Researcher: The target is holo-[acyl-carrier-protein] synthase from Planctomycetota.

Target sequence: MATLGIGTTIVECVRIANMIDRHGEQFLLRVYTGSEIDRCVESAQASQMFASRWAAKEATLKAMNCYRQQIMWTDIEVVVDRATGPSISLYGRAQQWAEMHGIETLHVSLAACRTHATAYVVATDED

Starting minibinder: MTNEEALALAQRLNRRAVETGDEDADREAMAILDALPDDELDRFIRRQAREFRERYRDEFRRRR

Modeller: All structures and binding outcomes here are computational predictions, with no measurements behind them.

Researcher: Take the binder swaps Leu7→Ile and Arg61→Glu. Leu7 has no steady target contact, while Arg61 touches target Thr74 and forms a backbone hydrogen bond with Gly34.

Modeller: The pair is predicted to be beneficial and becomes the baseline. Neither new residue holds a steady contact. Binder Glu59 and Arg64 reach target Leu29 and Tyr91, while binder Arg63 lets go of target Thr74, Asp75 and Glu77. These shifts don't clearly explain the gain.

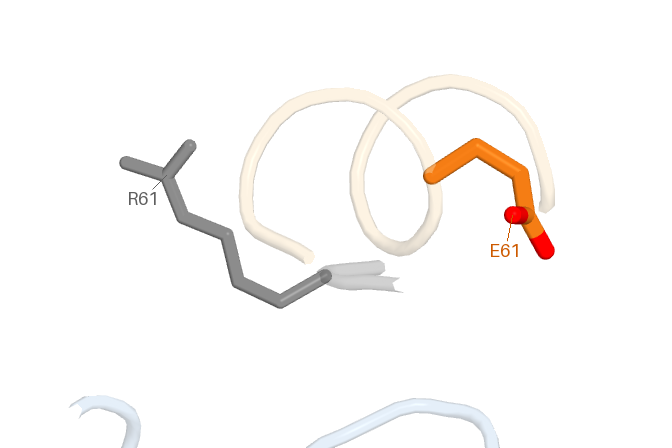
Arg61→Glu overlaid, with old side chains gray and new ones orange; target residues, blue in these close-ups, are too distant to appear here. In every panel, a dashed line is a polar contact in that particular model; the text counts only contacts that most of the models share.

Researcher: What about Asp42→Glu, Arg53→Lys and Glu59→Arg? On the target, Asp42 hydrogen-bonds to Ser47 beside Ala44 and Gln45. Arg53 bonds to the Gly34 backbone, touches Ile37 and salt-bridges Asp38. Glu59 touches Leu29.

Modeller: They are predicted to be strongly deleterious. Glu42 keeps its predecessor's contacts, and Lys53 keeps the salt bridge but loses the backbone bond. Arg59 only grazes target Leu29. Arginine's branched tip may serve position 53 better than charge alone can.

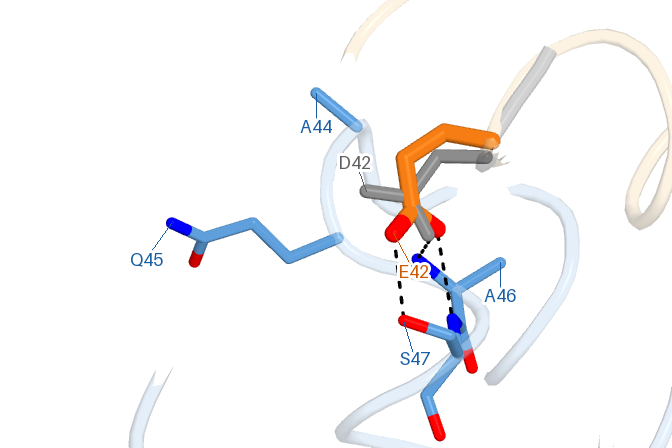
Asp42→Glu beside target Ala44, Gln45, Ala46 and Ser47.

Researcher: Suppose Asp42→Glu comes with Asn14→Ser and Met30→Ile. Asn14 hydrogen-bonds to target Asn18 and Asp21 and touches Arg22. Met30 lies against target Val14, Arg15 and Asn18.

Modeller: The prediction is strongly deleterious. Glu42 still bonds to target Ser47, but Ser14 retains only target Asp21, and Ile30 only target Asn18. Both are probably too short to span their sites.

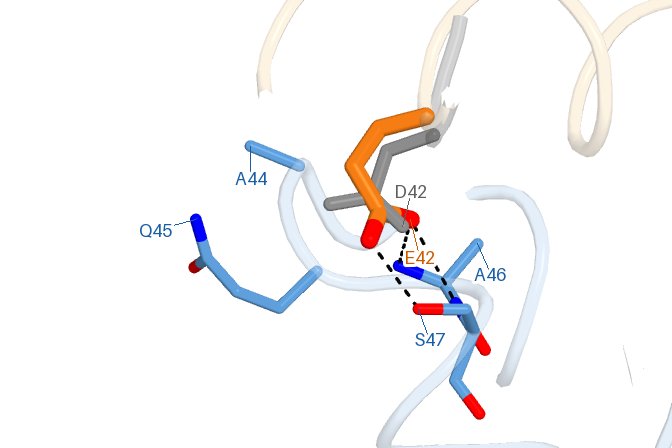
Asp42→Glu with target Ala44 through Ser47.

Researcher: And Gln11→Tyr, Asp26→Tyr and Met30→Asn? Gln11 grazes target Asp21, Asp26 bonds to target Asn18 and salt-bridges Arg22, and Met30 covers the patch around target Val14.

Modeller: This design is predicted to be strongly deleterious, with no reliable bound arrangement. The rings may crowd a polar patch, and asparagine lacks methionine's nonpolar reach, but the causes can't be separated.

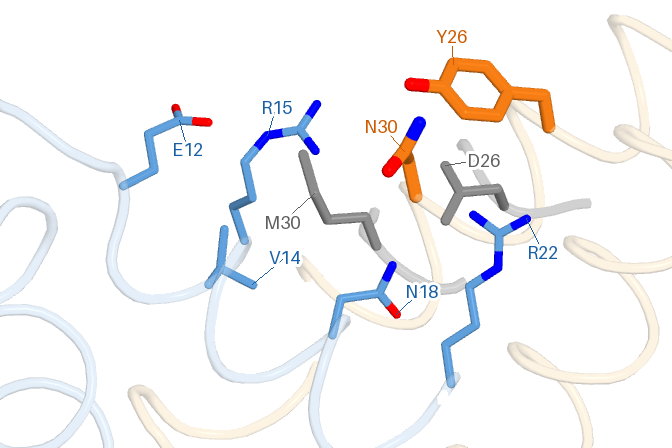
Met30→Asn and Asp26→Tyr overlaid near target Val14, Arg15, Asn18 and Arg22.

Researcher: How do Ala17→Glu and Arg63→Met fare? Ala17 only brushes target Arg22, and Arg63 now brushes target Leu29 and Met72.

Modeller: Together they are predicted to be strongly deleterious. Glu17 gains a salt bridge to target Arg22, and Met63 rests against target Leu29 and Thr74. These look like useful additions, so the contacts leave the result unexplained.

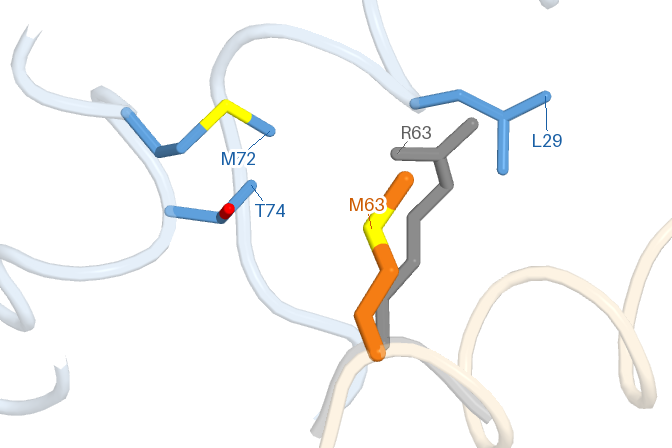
Arg63→Met with target Leu29, Met72 and Thr74.

Researcher: Consider Asn14→Thr, Val18→Asn and Arg53→Ser. Asn14 links target Asn18 and Asp21, Val18 leans on target Arg22, and Arg53 spans target Gly34, Ile37 and Asp38.

Modeller: A strongly deleterious effect is predicted. The binder's new Asn18 hydrogen-bonds to target Arg22, but Thr14 loses target Asn18, and Ser53 makes only a hydrogen bond to target Asp38. The lost reach and charge probably outweigh the additions.

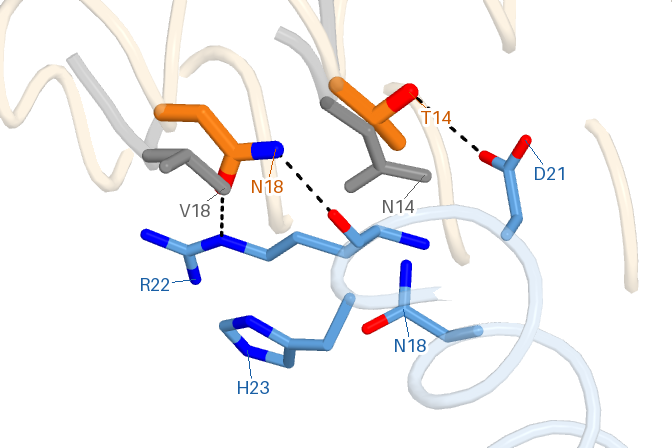
Asn14→Thr and Val18→Asn near target Asn18, Asp21 and Arg22.

Researcher: What of Leu33→Val and Arg46→Tyr? Leu33 touches target Asn18. Arg46 bonds to the backbone of target Val41 and Ser43 and touches Ala46.

Modeller: They are predicted to be strongly deleterious, and the binder finds no dependable placement. Valine may fall short of the target helix, while tyrosine probably cannot reproduce arginine's flexible reach to backbone oxygens.

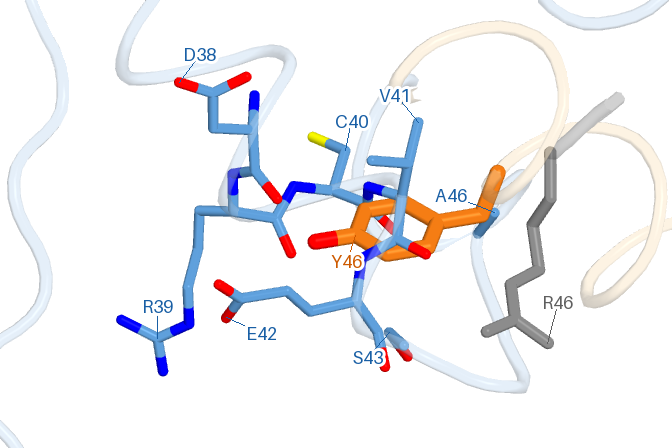
Arg46→Tyr overlaid near target Val41, Ser43 and Ala46.

Researcher: Take Leu33→Phe, Arg47→Ser and Phe52→Tyr. Leu33 meets target Asn18, Arg47 has no steady partner, and Phe52 lies over target Gly24, Glu25 and Leu28.

Modeller: This set is predicted to be beneficial and becomes the baseline. Phe33 spreads across target Ala17, Asn18 and Asp21, Tyr52 adds target Ile20, and Ser47 stays free. Binder Gln11 also gains a hydrogen bond to target Asp21. Broader coverage by the rings is a plausible reason, though no swap is isolated.

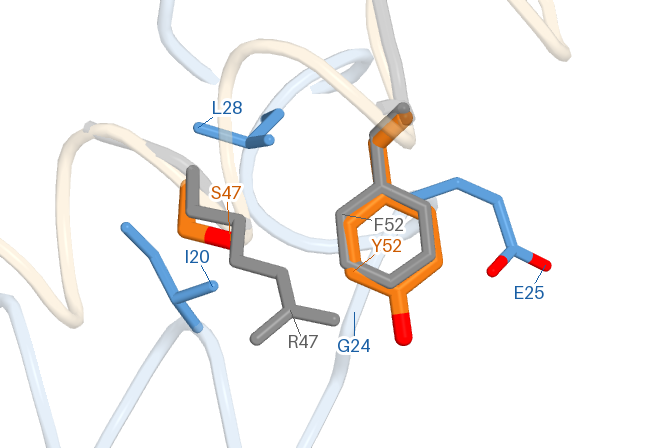
Phe52→Tyr and Arg47→Ser, with target Ile20, Gly24, Glu25 and Leu28.

Researcher: What happens with Asn14→Asp and Ala49→Glu? Asn14 bonds to target Asn18 and Asp21, and Ala49 sits against target Phe50.

Modeller: The predicted effect is strongly deleterious, leaving no trustworthy pose. Asp14 would put a negative charge beside target Asp21, and Glu49 would put one against a nonpolar surface. Either could be responsible.

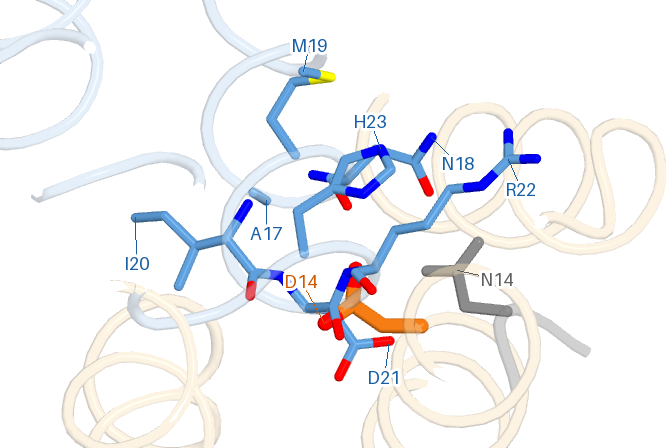
Asn14→Asp overlaid near target Asn18, Asp21 and Arg22.

Researcher: And Asp26→Asn with Gln48→Leu? Asp26 has its bond to target Asn18 and salt bridge to Arg22, while Gln48 touches target Ile20.

Modeller: These are predicted to be beneficial, and both enter the baseline. Asn26 hydrogen-bonds to target Asn18 and Arg22, so the salt bridge appears dispensable. Leu48 lies against target Ile20 and Asp21, and binder Ile45 regains contact with that isoleucine. Better nonpolar packing may contribute.

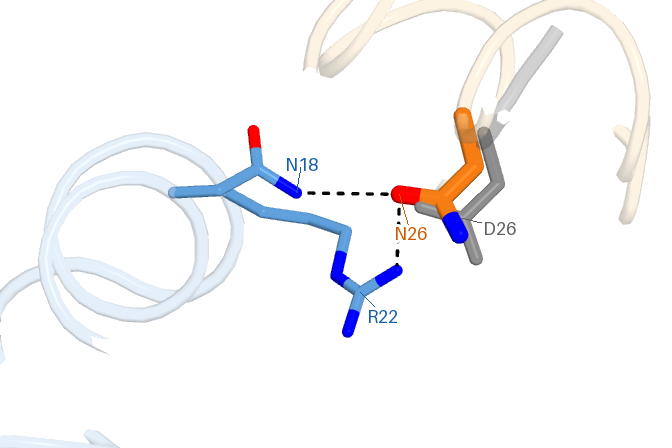
Asp26→Asn with target Asn18 and Arg22.

Researcher: How about Val18→Thr and Ala49→Ile? Val18 rests on target Arg22, and Ala49 on target Phe50.

Modeller: The pair is predicted to be neutral, so the baseline stays. Ile49 reaches target Ile20, Leu28, Val41 and Phe50. However, Thr18 hardly meets target Arg22, binder Asn26 loses its bond there, and binder Ile45 loses target Phe50. Gains and losses may cancel, but position 49 seems to have room for a larger nonpolar group.

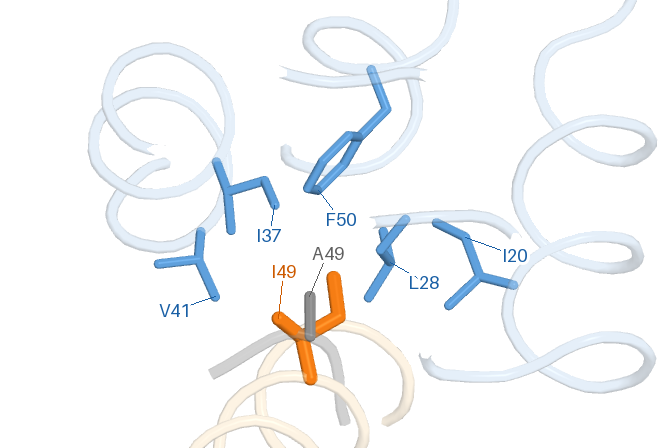
Ala49→Ile among target Ile20, Leu28, Ile37, Val41 and Phe50.

Researcher: Consider Gln11→Arg and Ala49→Arg. Gln11 hydrogen-bonds to target Asp21, and Ala49 faces target Phe50.

Modeller: This is predicted to be strongly deleterious, with no convincing complex. Like the glutamate before it, Arg49 would push a charge into a nonpolar site that accepts isoleucine. Arg11 may share the blame.

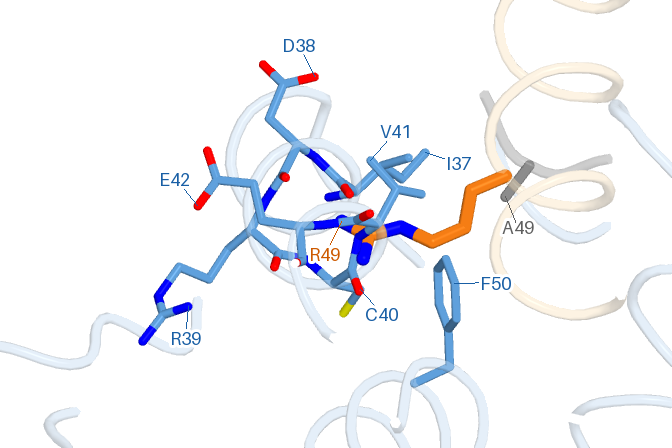
Ala49→Arg overlaid near target Ile37, Val41 and Phe50.

Researcher: What about Asn14→Glu, Ile45→Phe and Glu59→Ile? Asn14 links target Asn18 and Asp21, Ile45 nestles among target Ala17, Ile20 and Phe50, and Glu59 touches target Leu29.

Modeller: Strongly deleterious is the prediction, and no pose can be trusted. Glu14 could repel target Asp21, and a ring at 45 could overfill its site. The part played by Ile59 is unclear.

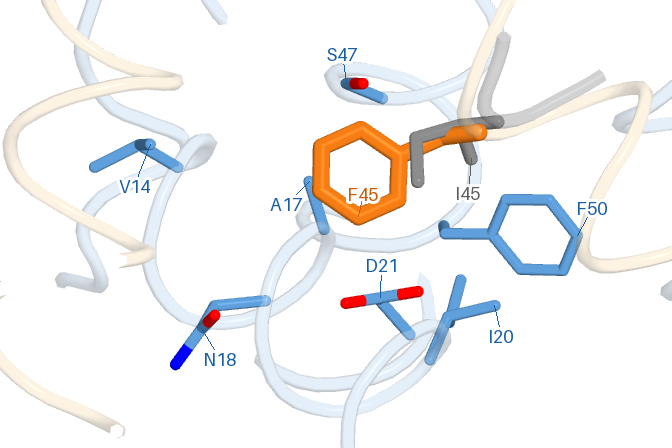
Ile45→Phe overlaid near target Ala17, Ile20 and Phe50.

Researcher: Take Asn14→Lys and Asn26→Gln. Both asparagines hydrogen-bond to target Asn18 and touch Arg22. Asn14 also bonds to target Asp21, and Asn26 to Arg22.

Modeller: They are predicted to be strongly deleterious. Lys14 salt-bridges target Asp21, but Gln26 only skims target Arg22, and neither bonds to target Asn18. This patch seems to depend more on side-chain length and bonding geometry than on opposite charges.

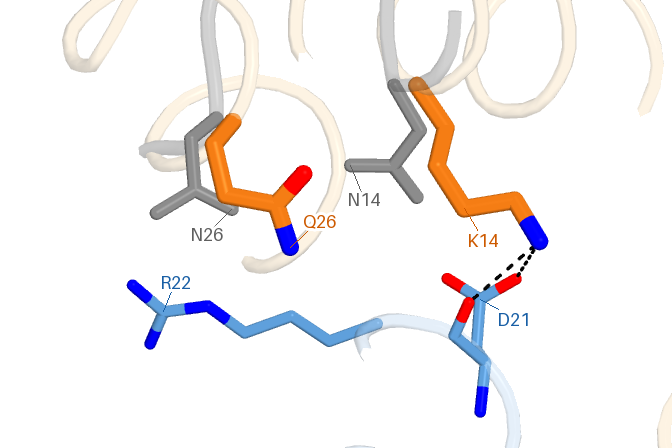
Asn14→Lys and Asn26→Gln overlaid near target Asp21 and Arg22.

Researcher: And Phe33→Met with Asp42→Glu? Phe33 covers target Asn18 and Asp21, while Asp42 engages target Ala44, Gln45 and Ser47.

Modeller: The pair is predicted to be deleterious. Met33 trades target Asp21 for Ala17, and Glu42 keeps its bonds to target Ser47 but leaves Ala44. Binder Gln11 loses its bond to target Asp21. This milder setback suggests that Glu42 alone doesn't account for the large earlier ones, although the baseline differs.

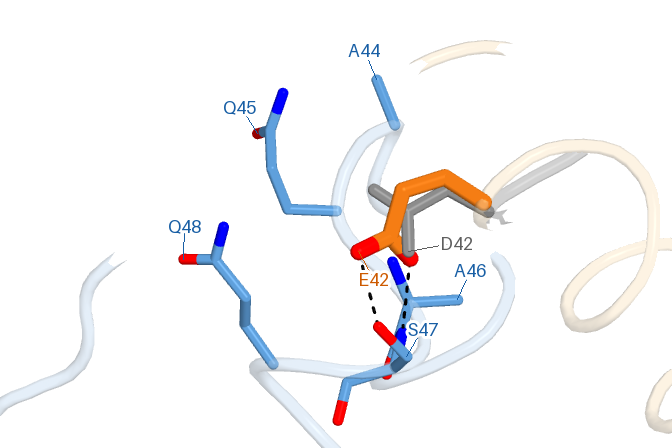
Asp42→Glu near target Ala44, Gln45, Ala46 and Ser47.

Researcher: Suppose Asp42→Glu is paired with Asp38→Arg. Asp42 holds target Ser47, and Asp38 salt-bridges target Arg114.

Modeller: That is predicted to be strongly deleterious, with no reliable placement. Other Glu42 designs keep a pose, so suspicion falls on Arg38, which would turn an attraction to target Arg114 into repulsion.

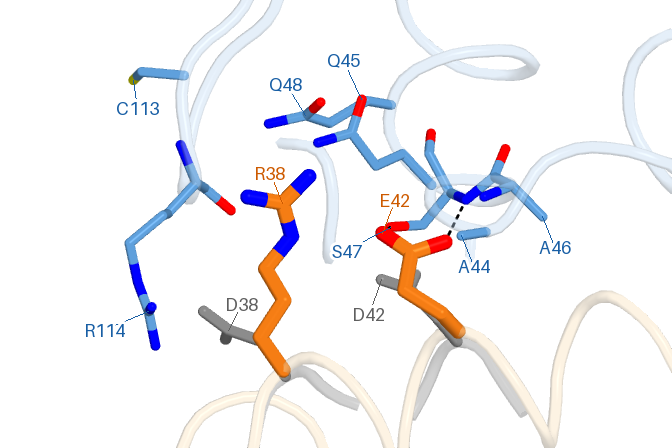
Asp42→Glu and Asp38→Arg, with target Gln45, Ser47 and Arg114.

Researcher: How do Phe33→Leu and Tyr56→His fare? Phe33 lies across target Asn18 and Asp21, and Tyr56 rests on target Glu25.

Modeller: A deleterious effect is predicted. His56 hydrogen-bonds to target Glu25 and reaches Leu29, but Leu33 touches only target Asn18. Binder Gln11 and Leu48 also lose target Asp21. The phenylalanine ring may help seat this region, though His56 could carry its own cost.

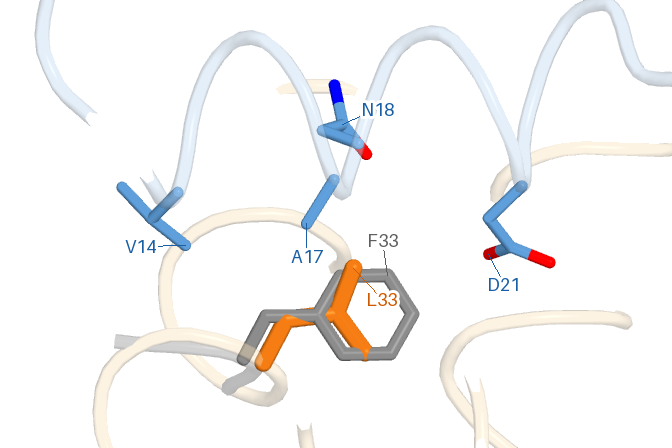
Phe33→Leu with target Val14, Ala17, Asn18 and Asp21.

Researcher: What of Asn14→Val, Phe33→Met and Arg46→Ile? Asn14 bonds to target Asn18 and Asp21, and Phe33 covers both. Arg46 touches target Val41 and bonds to the Ser43 backbone.

Modeller: The set is predicted to be strongly deleterious. On the target, Val14 touches Asp21 and Arg22, Met33 touches Ala17, Asn18 and Asp21, and Ile46 touches Val41 and Ala46. Packing persists, but the hydrogen bonds from 14 and 46 vanish, which is probably costly.

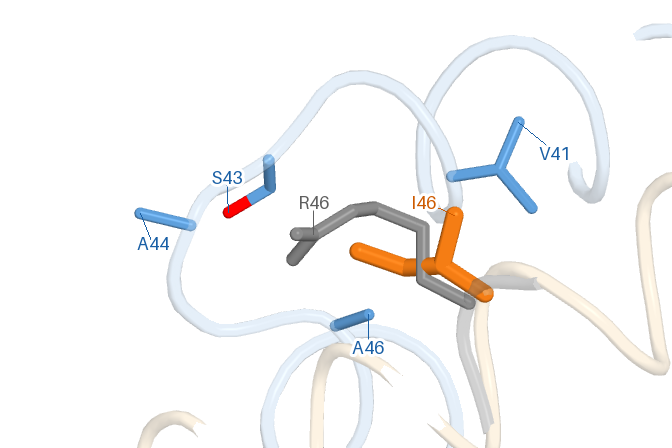
Arg46→Ile near target Val41, Ser43 and Ala46.

Researcher: And Met30→Arg with Arg46→Tyr? Met30 lies along target Val14, Arg15 and Asn18, and Arg46 meets target Val41 and Ser43.

Modeller: They are predicted to be strongly deleterious, again without a credible pose. Arg30 would bring positive charge near target Arg15, and Tyr46 may fail to replace the backbone bond.

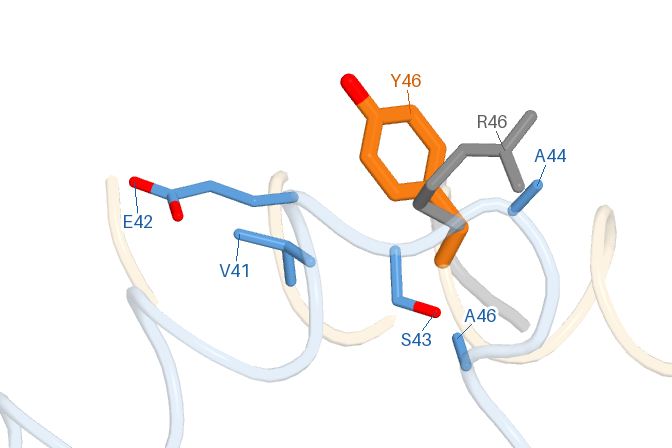
Arg46→Tyr overlaid beside target Val41, Ser43, Ala44 and Ala46.

Researcher: Which design is best overall?

Modeller: The current baseline, predicted to be far better than the start and to have a confident interface. It carries Leu7→Ile, Asp26→Asn, Leu33→Phe, Arg47→Ser, Gln48→Leu, Phe52→Tyr and Arg61→Glu.

Final sequence: MTNEEAIALAQRLNRRAVETGDEDANREAMAIFDALPDDELDRFIRSLAREYRERYRDEFERRR

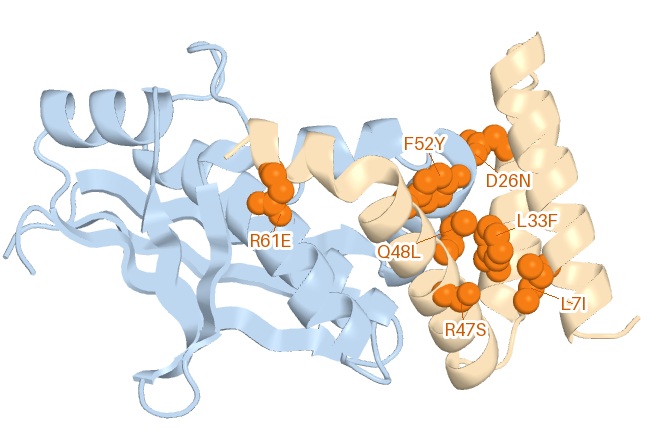
The whole final complex, with the target pale blue, the binder pale orange and side chains that differ from the start as orange spheres.

Researcher: What does this target want from a binder?

Modeller: Every design combines swaps, so individual preferences are inferences. Around target Asn18, Asp21 and Arg22, the predictions favor compact, neutral hydrogen-bonding groups at binder positions 14 and 26, with asparagine at both. Beside them, they favor a long nonpolar Met30 and a broad Phe33 ring.

Over target Ala17, Ile20 and Phe50, they favor nonpolar binder residues: Ile45, Leu48, and alanine or isoleucine at 49. Binder Tyr52, Tyr56 and Phe60 extend the cover toward target Glu25, Leu28 and Leu29.

Elsewhere they favor keeping binder Asp38 against target Arg114, binder Asp42 on target Ser47, binder Arg46 on the target Ser43 backbone, and binder Arg53 between target Gly34 and Asp38.

They disfavor charge at binder position 49, positive charge at 30 or 38, and replacing Asn14, Arg46 or Arg53. An extra salt bridge is no assurance of better predicted binding, especially when existing hydrogen bonds are lost along the way.